Reading the interface between a minibinder and a VapC toxin

The starting design was a 65-residue minibinder that laid two helices against its target, a VapC family toxin from a type II toxin-antitoxin system of Sphingomonas.

Target sequence: MILLDTNVVVWAGLDDPRLGGSARRLIDHAAGGQGLGMASITPWEMAMLVSKNRLTLGRPVVDWVRAFLARPGVEFVPLTPEIGMDAGSLPSTIHGDPSDRIIIATSRALGCPVLTGDGLILRYAQAGLLSAIDARR

Starting binder sequence: QEEEQAERLWDFIEELLEKMEEDGPKDDIRELEPDLLQMADAAYQRDKNRERYERFRERVERAIQ

A model of the two together, with the target as the first chain:
Amino acid sequence: MILLDTNVVVWAGLDDPRLGGSARRLIDHAAGGQGLGMASITPWEMAMLVSKNRLTLGRPVVDWVRAFLARPGVEFVPLTPEIGMDAGSLPSTIHGDPSDRIIIATSRALGCPVLTGDGLILRYAQAGLLSAIDARR
Amino acid sequence: QEEEQAERLWDFIEELLEKMEEDGPKDDIRELEPDLLQMADAAYQRDKNRERYERFRERVERAIQ
């Protein structure tokens, strides 16, 4: 499985050119194979961004997320107590954003890479905290 | 725990490569080579399995020839 961060979910669902060509190929192969993960924090993050007019989807966020989860190879990854506790216990060198901490902890719990365009998450991966792939490549 | 995380990452990249070798275009393997090797490096850092790491690198190299 490859875990998609929130921006990658949005870029893939909207066919946004910010999603790089290598990332698109990786998504296509993973969808036909071991699958794509949507973390439980992503629907919350998207709903929050829509409510604040920072994200426009062209339809209700509930319908949009359901449609994304119905795509071949896409699985919802629930927030477990273990993931929540790991996210809260990440080293102080990890910035305090709860969404990023939940994504990192979910990736660690599953032992799967994160596909992300977030420079901070990519730097944490270089430091060995998780495995991450640059979504903009 | 580290070894379990490494095993899942190995399973992912080894299956991904196998599927691309069977029916995928070689251009996809060439395009994804940096990502495959980065994930292999991450798995190696967790389990220190040098033999599996070297075998995977050789398999990627052969696949793009």

On the binder's first helix, Phe12 sat among target Met1, Ile2, Ala30, Gln34 and Pro113, while Leu16 and Met20 leaned on target His29. The second helix set Asp28, Glu31 and Leu32 along the target helix running through Ser22 and His29, then brought Asp35 and Met39 up to target Ile133.

Every structure and every effect on binding described here was computed, not measured. Each mutant was made by editing the current lead, the best binder so far, and was compared with it.

1. The first mutant combined F12D and E31Y. Phe12 had occupied the patch around target Ile2 and Pro113, while Glu31 had hydrogen-bonded to target Ser22 and Arg137 and touched Arg25. Given both edits, the mutant was expected to fall far short of the current lead in binding. It could not be placed reliably on the target. Burying a charge at position 12 was a plausible cause, although the two edits were not separated.

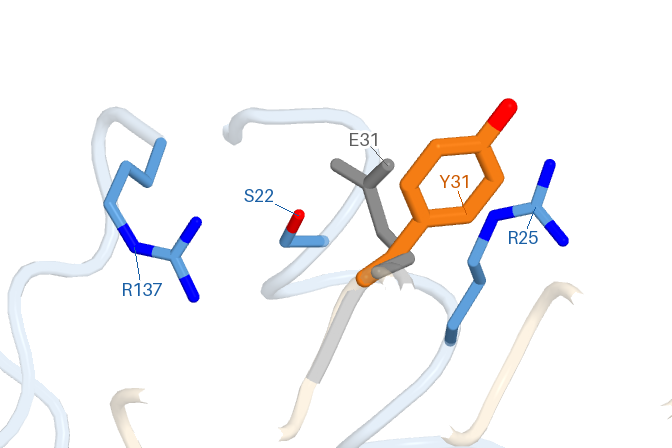
E31Y beside target Ser22, Arg25 and Arg137, with the old side chain gray, the new one orange and the target's residues blue. Dashes in these pictures mark polar contacts in a single prediction; the text counts only contacts that most of the models share.

2. Next came R8K with R46N. Arg8 had rested on target Leu110 and Gly111, hydrogen-bonding to the Leu110 backbone, whereas Arg46 had only grazed target Gly128 through Ser131. Introducing the pair produced no real shift in predicted binding, and neither edit was kept. Lys8 brushed target Ala109 through Gly111, and Asn46 made no lasting contact. The Arg8 hydrogen bond seemed dispensable, at least with another flexible cation in its place.

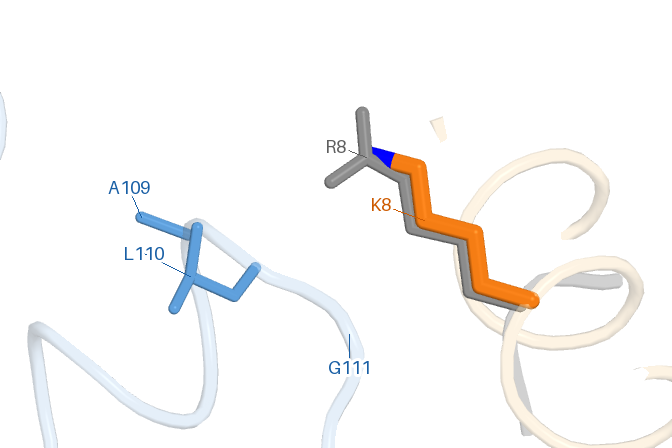
R8K beside target Ala109, Leu110 and Gly111.

3. L9H replaced a first-helix leucine that had lain against target Pro113. Its computed effect on binding was unfavorable. His9 only skimmed target Gly111, Pro113 and Ser131, though binder Ala42 gained contact with Ser131. A polar ring probably filled this space less well than leucine.

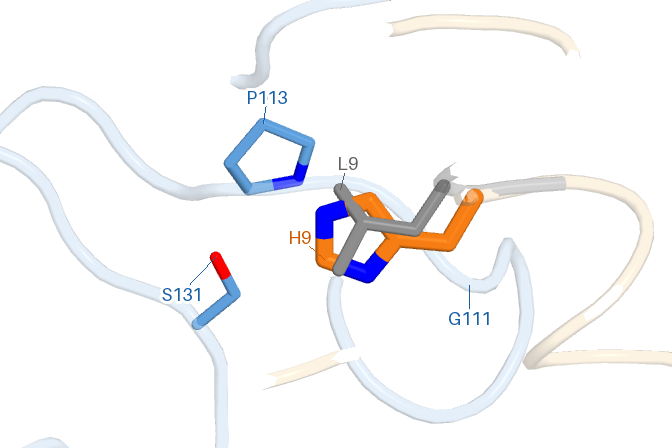
L9H with target Gly111, Pro113 and Ser131.

4. Q5V was paired with F12A. Gln5 had hydrogen-bonded to the backbone of target Arg108 and touched Gly111, and Phe12 had covered the patch around target Ile2. This mutant was predicted to be a weaker binder than the current lead. Both new side chains made only glancing contacts, and binder Asp11 and Glu15 lost their hydrogen bonds to target Gln34. Removing the ring may have loosened the first helix's hold, but Q5V could also have contributed.

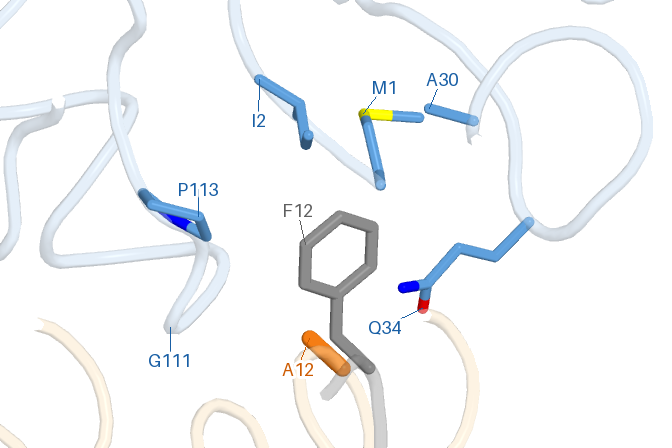
F12A among target Met1, Ile2, Ala30, Gln34, Gly111 and Pro113.

5. E31R reversed the charge of the glutamate that had hydrogen-bonded to target Ser22 and lain beside Arg25. According to the prediction, the mutant bound worse than the current lead. Arg31 still reached target Ser22 and Arg137, but it lost the Ser22 hydrogen bond and brought positive charge close to Arg25. Repulsion in this basic corner likely added to the cost of the missing bond.

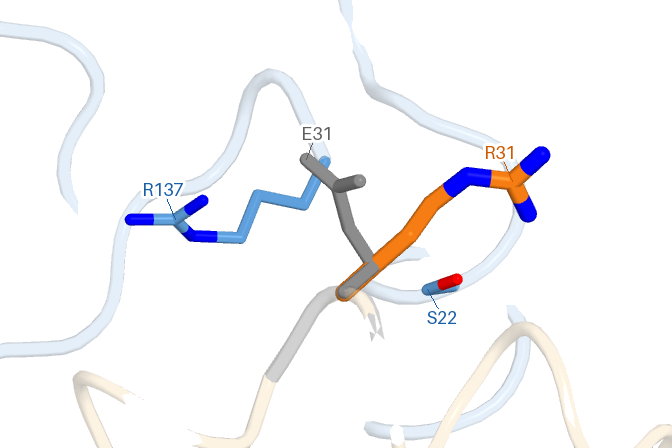
E31R near target Ser22 and Arg137, with the old binder laid onto the new pose.

6. R8K returned, now with E15Y. Arg8 had bonded to the backbone of target Leu110, and Glu15 to target Gln34. With these edits, the mutant was expected to roughly equal the current lead in binding, so it was not adopted. Lys8 made only faint contacts, while Tyr15 hydrogen-bonded to the backbone of target His29 and rested on Gly33. The new interactions may have offset those given up.

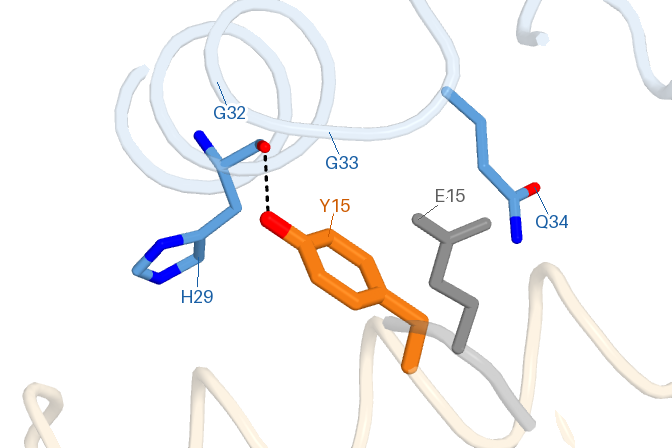
E15Y beside target His29, Gly32, Gly33 and Gln34.

7. K19Y put an aromatic ring where a lysine had touched Gly33, in a target loop. The edit brought a decline in modelled binding. Tyr19 lay against target His29 instead, and the binder shifted, with Phe12 leaving target Met1 and Ala30 and meeting Ile133. The ring may have drawn the first helix into a poorer position.

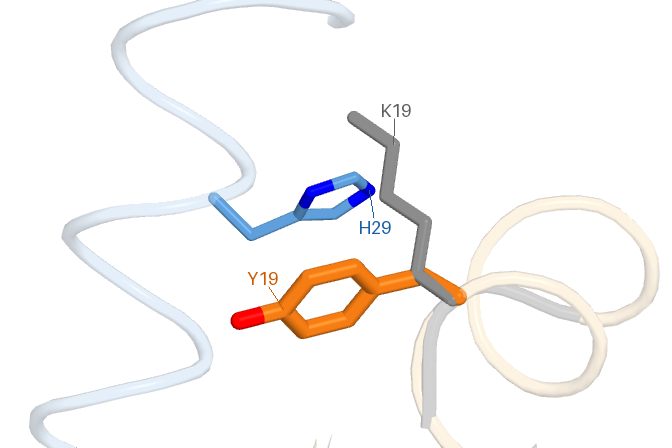
K19Y near target His29, with the old binder laid onto the new pose.

8. L16N exchanged the leucine resting on target His29 for a small polar amide. The predicted effect on binding was strongly unfavorable. No dependable bound arrangement emerged, so there were no new contacts to interpret. Leucine presumably supplied a nonpolar surface, and perhaps helix stability, that asparagine could not.

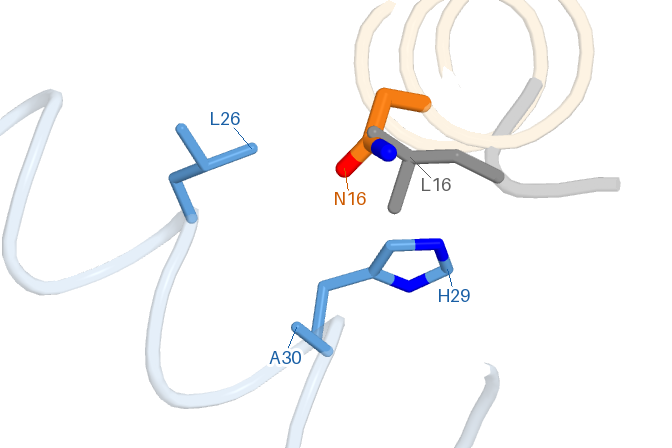
L16N with target Leu26, His29 and Ala30.

9. F12Y added a hydroxyl to the ring lying among target Met1, Ile2, Ala30, Gln34 and Pro113. The mutant was computed to be a weaker binder than the current lead. Tyr12 kept all those neighbors except Ala30, and binder Leu32 lost touch with target Arg25. This largely nonpolar site apparently had trouble accommodating a longer ring with a polar tip.

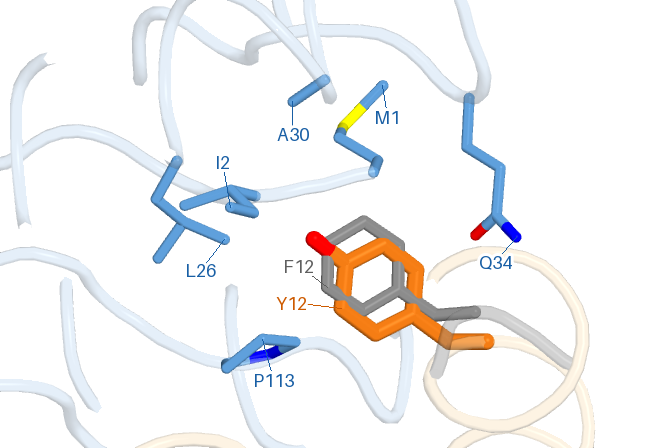
F12Y among target Met1, Ile2, Leu26, Ala30, Gln34 and Pro113.

10. M39V shortened the second-helix side chain that had met target Pro113 and Ile133. By the prediction, this mutant bound better than the current lead, and it took over that role. Val39 kept both partners. Binder Leu9 traded target Pro113 for Cys112 and Ser131, binder Leu16 reached target Leu26, and Phe12 left target Ala30. A compact hydrophobic group may have let the helices settle more comfortably.

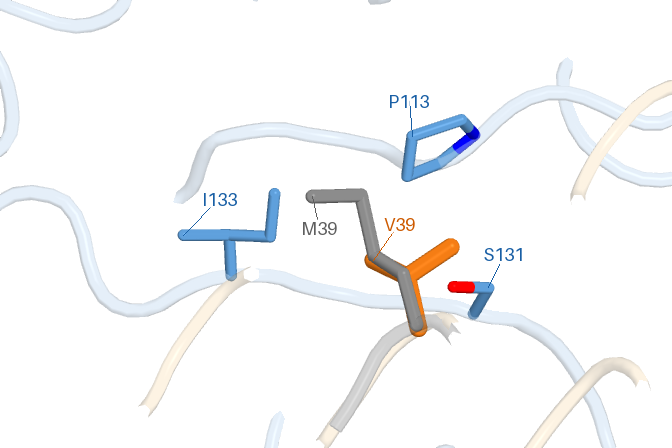
M39V beside target Pro113, Ser131 and Ile133.

11. With Val39 carried forward, L16H altered the leucine that now touched both target Leu26 and His29. Given this edit, binding was expected to fall well below that of the current lead. The binder's position became uncertain. As with asparagine, the likely problem was polarity where the target helix favored a nonpolar partner.

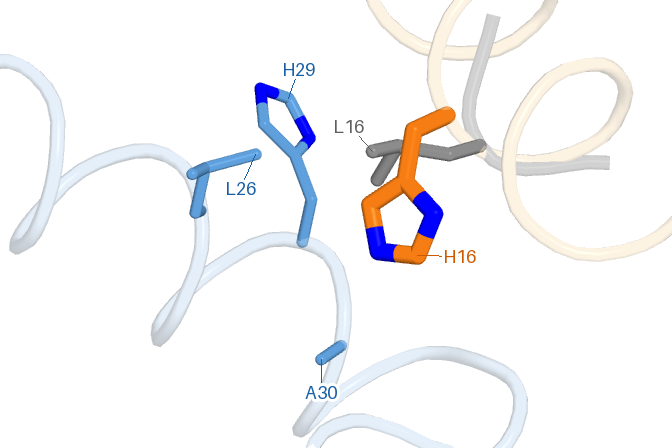
L16H with target Leu26, His29 and Ala30.

12. K19R and Q38E were made together. Lys19 had lain across target Gly32 and Gly33, and Gln38 had hydrogen-bonded to the backbone of target Ala132. Introducing them gave an improvement in predicted binding, and both passed into the current lead. Arg19 kept the glycine contacts and added a hydrogen bond to the Gly32 backbone, whereas Glu38 scarcely reached Ala132, and binder Leu16 lost target Leu26. Arginine suits exposed backbone carbonyls, which offered one explanation, but neither edit was tested alone.

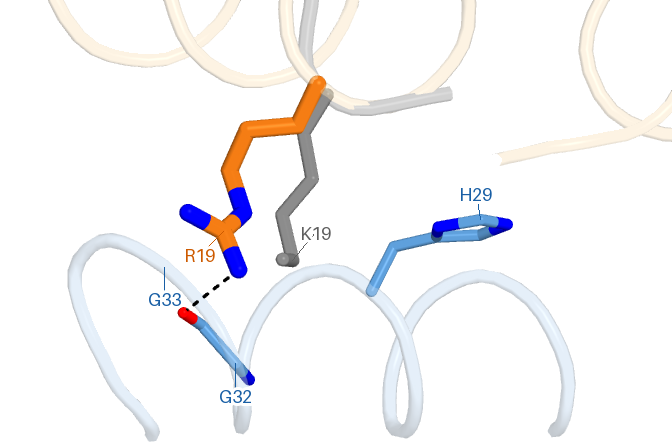
K19R beside target His29, Gly32 and Gly33.

13. M20K placed a charge where methionine had leaned on target His29. Its effect on binding was computed to be severely unfavorable. The mutant had no well-defined position on the target. Met20 probably worked with Leu16, one helical turn away, to cover the histidine ring, a job poorly suited to a side chain whose tip needs water.

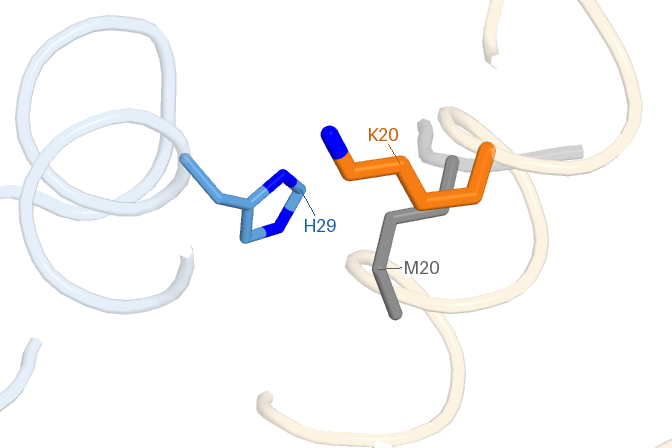
M20K with target His29.

14. This mutant carried D35E and R46T. Asp35 had touched target Ile133 and formed a salt bridge with Arg137, while Arg46 had brushed target Gly128 through Ser131. It was predicted to be about as effective a binder as the current lead, which stayed in place. Glu35 preserved both interactions, and Thr46 had no persistent partner. The salt bridge seemed to tolerate a longer acid, and position 46 again appeared to matter little.

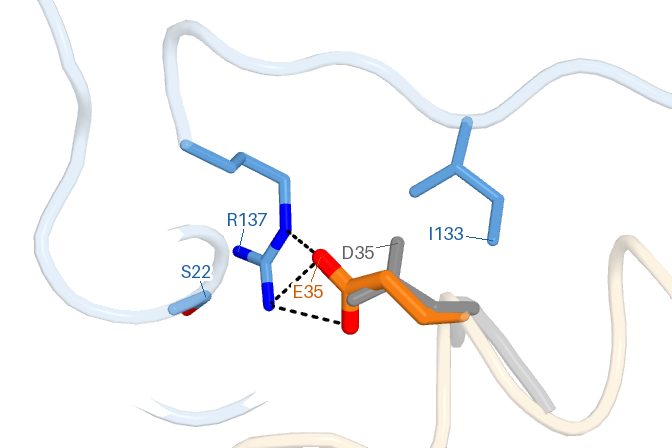
D35E beside target Ser22, Ile133 and Arg137.

15. R8W was combined with E15L. In the current lead, Arg8 hydrogen-bonded to the backbones of target Ala109 and Leu110, and Glu15 to target Gln34. According to the prediction, the mutant bound far worse. No trustworthy complex was obtained. Tryptophan's bulk or leucine's inability to make a side-chain hydrogen bond could have been responsible, or both.

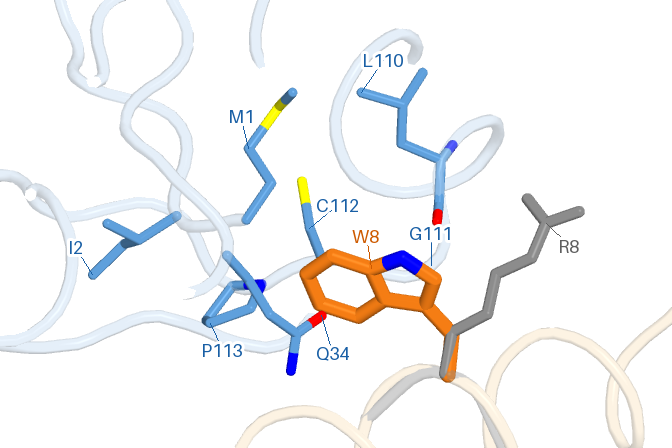
R8W among target Met1, Ile2, Gln34, Leu110, Gly111, Cys112 and Pro113, with the mutant laid onto the earlier design's pose.

16. R8Y came with L16I. Arg8 had engaged target Ala109 through Gly111, and Leu16 had touched target His29. With this pair, the mutant was expected to trail the current lead in binding by a wide margin. Tyr8 kept the Gly111 contact without the backbone hydrogen bonds, Ile16 met target Leu26, His29 and Ala30, and binder Glu31 lost its packing against target Ser22. A rigid ring at position 8 or a beta-branched residue within the helix may have fitted badly, but the contacts did not settle which.

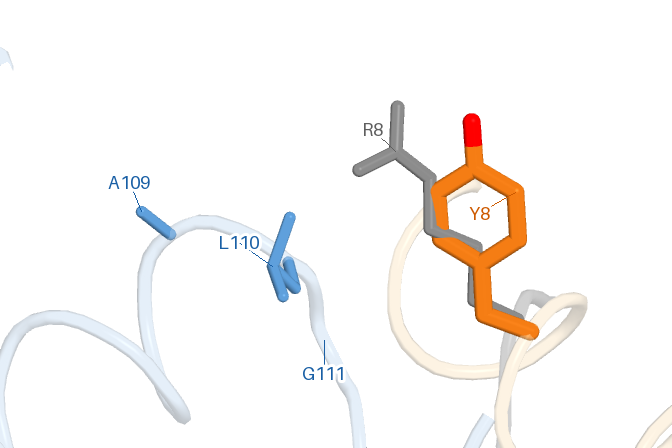
R8Y beside target Ala109, Leu110 and Gly111.

17. L32Q changed a second-helix leucine nestled against target Ser22, Arg25 and Leu26. The edit produced a steep decline in predicted binding. Gln32 still touched Leu26 and hydrogen-bonded to Ser22, but binder Glu31 lost its own bond to that serine and its contact with Arg25. The amide seemed to displace an existing hydrogen bond while giving Leu26 poorer nonpolar cover.

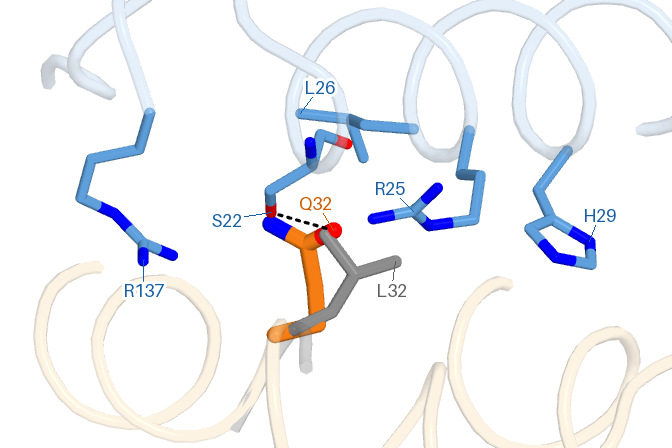
L32Q among target Ser22, Arg25, Leu26, His29 and Arg137.

18. D28E lengthened the acid that had formed a salt bridge with target Arg25 and a hydrogen bond with His29. The modelled effect on binding was unfavorable. Glu28 kept the His29 bond and touched Arg25, but the salt bridge was gone. The extra methylene probably carried the carboxylate out of position.

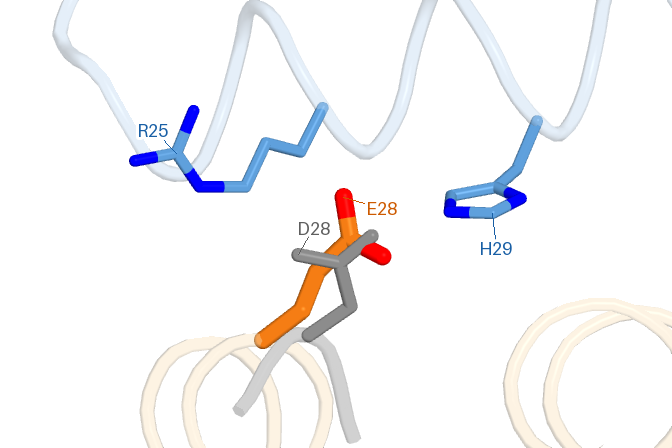
D28E beside target Arg25 and His29.

The best design overall was mutant 12, which carried M39V, K19R and Q38E. It was predicted to bind far better than the starting design, and its interface was modelled with confidence.

Final binder sequence: QEEEQAERLWDFIEELLERMEEDGPKDDIRELEPDLLEVADAAYQRDKNRERYERFRERVERAIQ

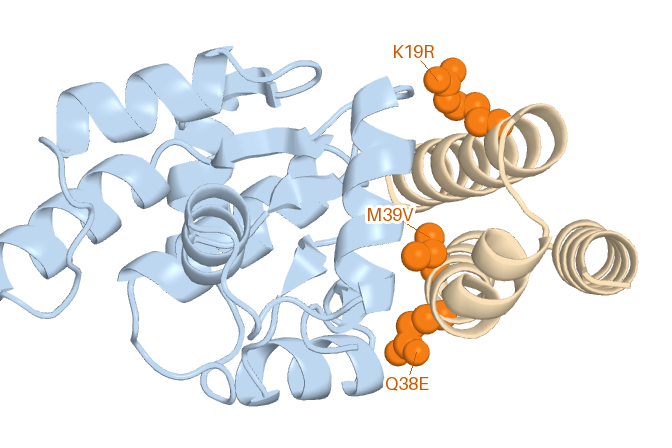
The whole final complex, with the target pale blue, the binder pale orange and the side chains changed by K19R, Q38E and M39V as orange spheres.

Taken together, the predictions favored a nonpolar center shared by both binder helices. It consisted of phenylalanine at 12 against target Met1, Ile2 and Pro113, leucine at 16 and methionine at 20 over target His29, and leucine at 32 against target Leu26. Leucine at 9 and a compact valine at 39 completed it. Polar or charged replacements at 16, 20 and 32 were especially costly, and even a hydroxyl added at 12 was disfavored.

Around that center, the predictions favored acids facing the target's arginines: aspartate at 28 for Arg25, glutamate at 31 near Ser22 and Arg25, and apparently either acid at 35 for Arg137. Flexible cations suited the exposed target backbone, with arginine or lysine at 8 and arginine at 19, the latter tested only alongside Glu38. Position 46 appeared tolerant of change. The choices to avoid were a positive charge at 31, a longer acid at 28, tyrosine at 19 and possibly aromatic rings at 8, which were seen only in double mutants.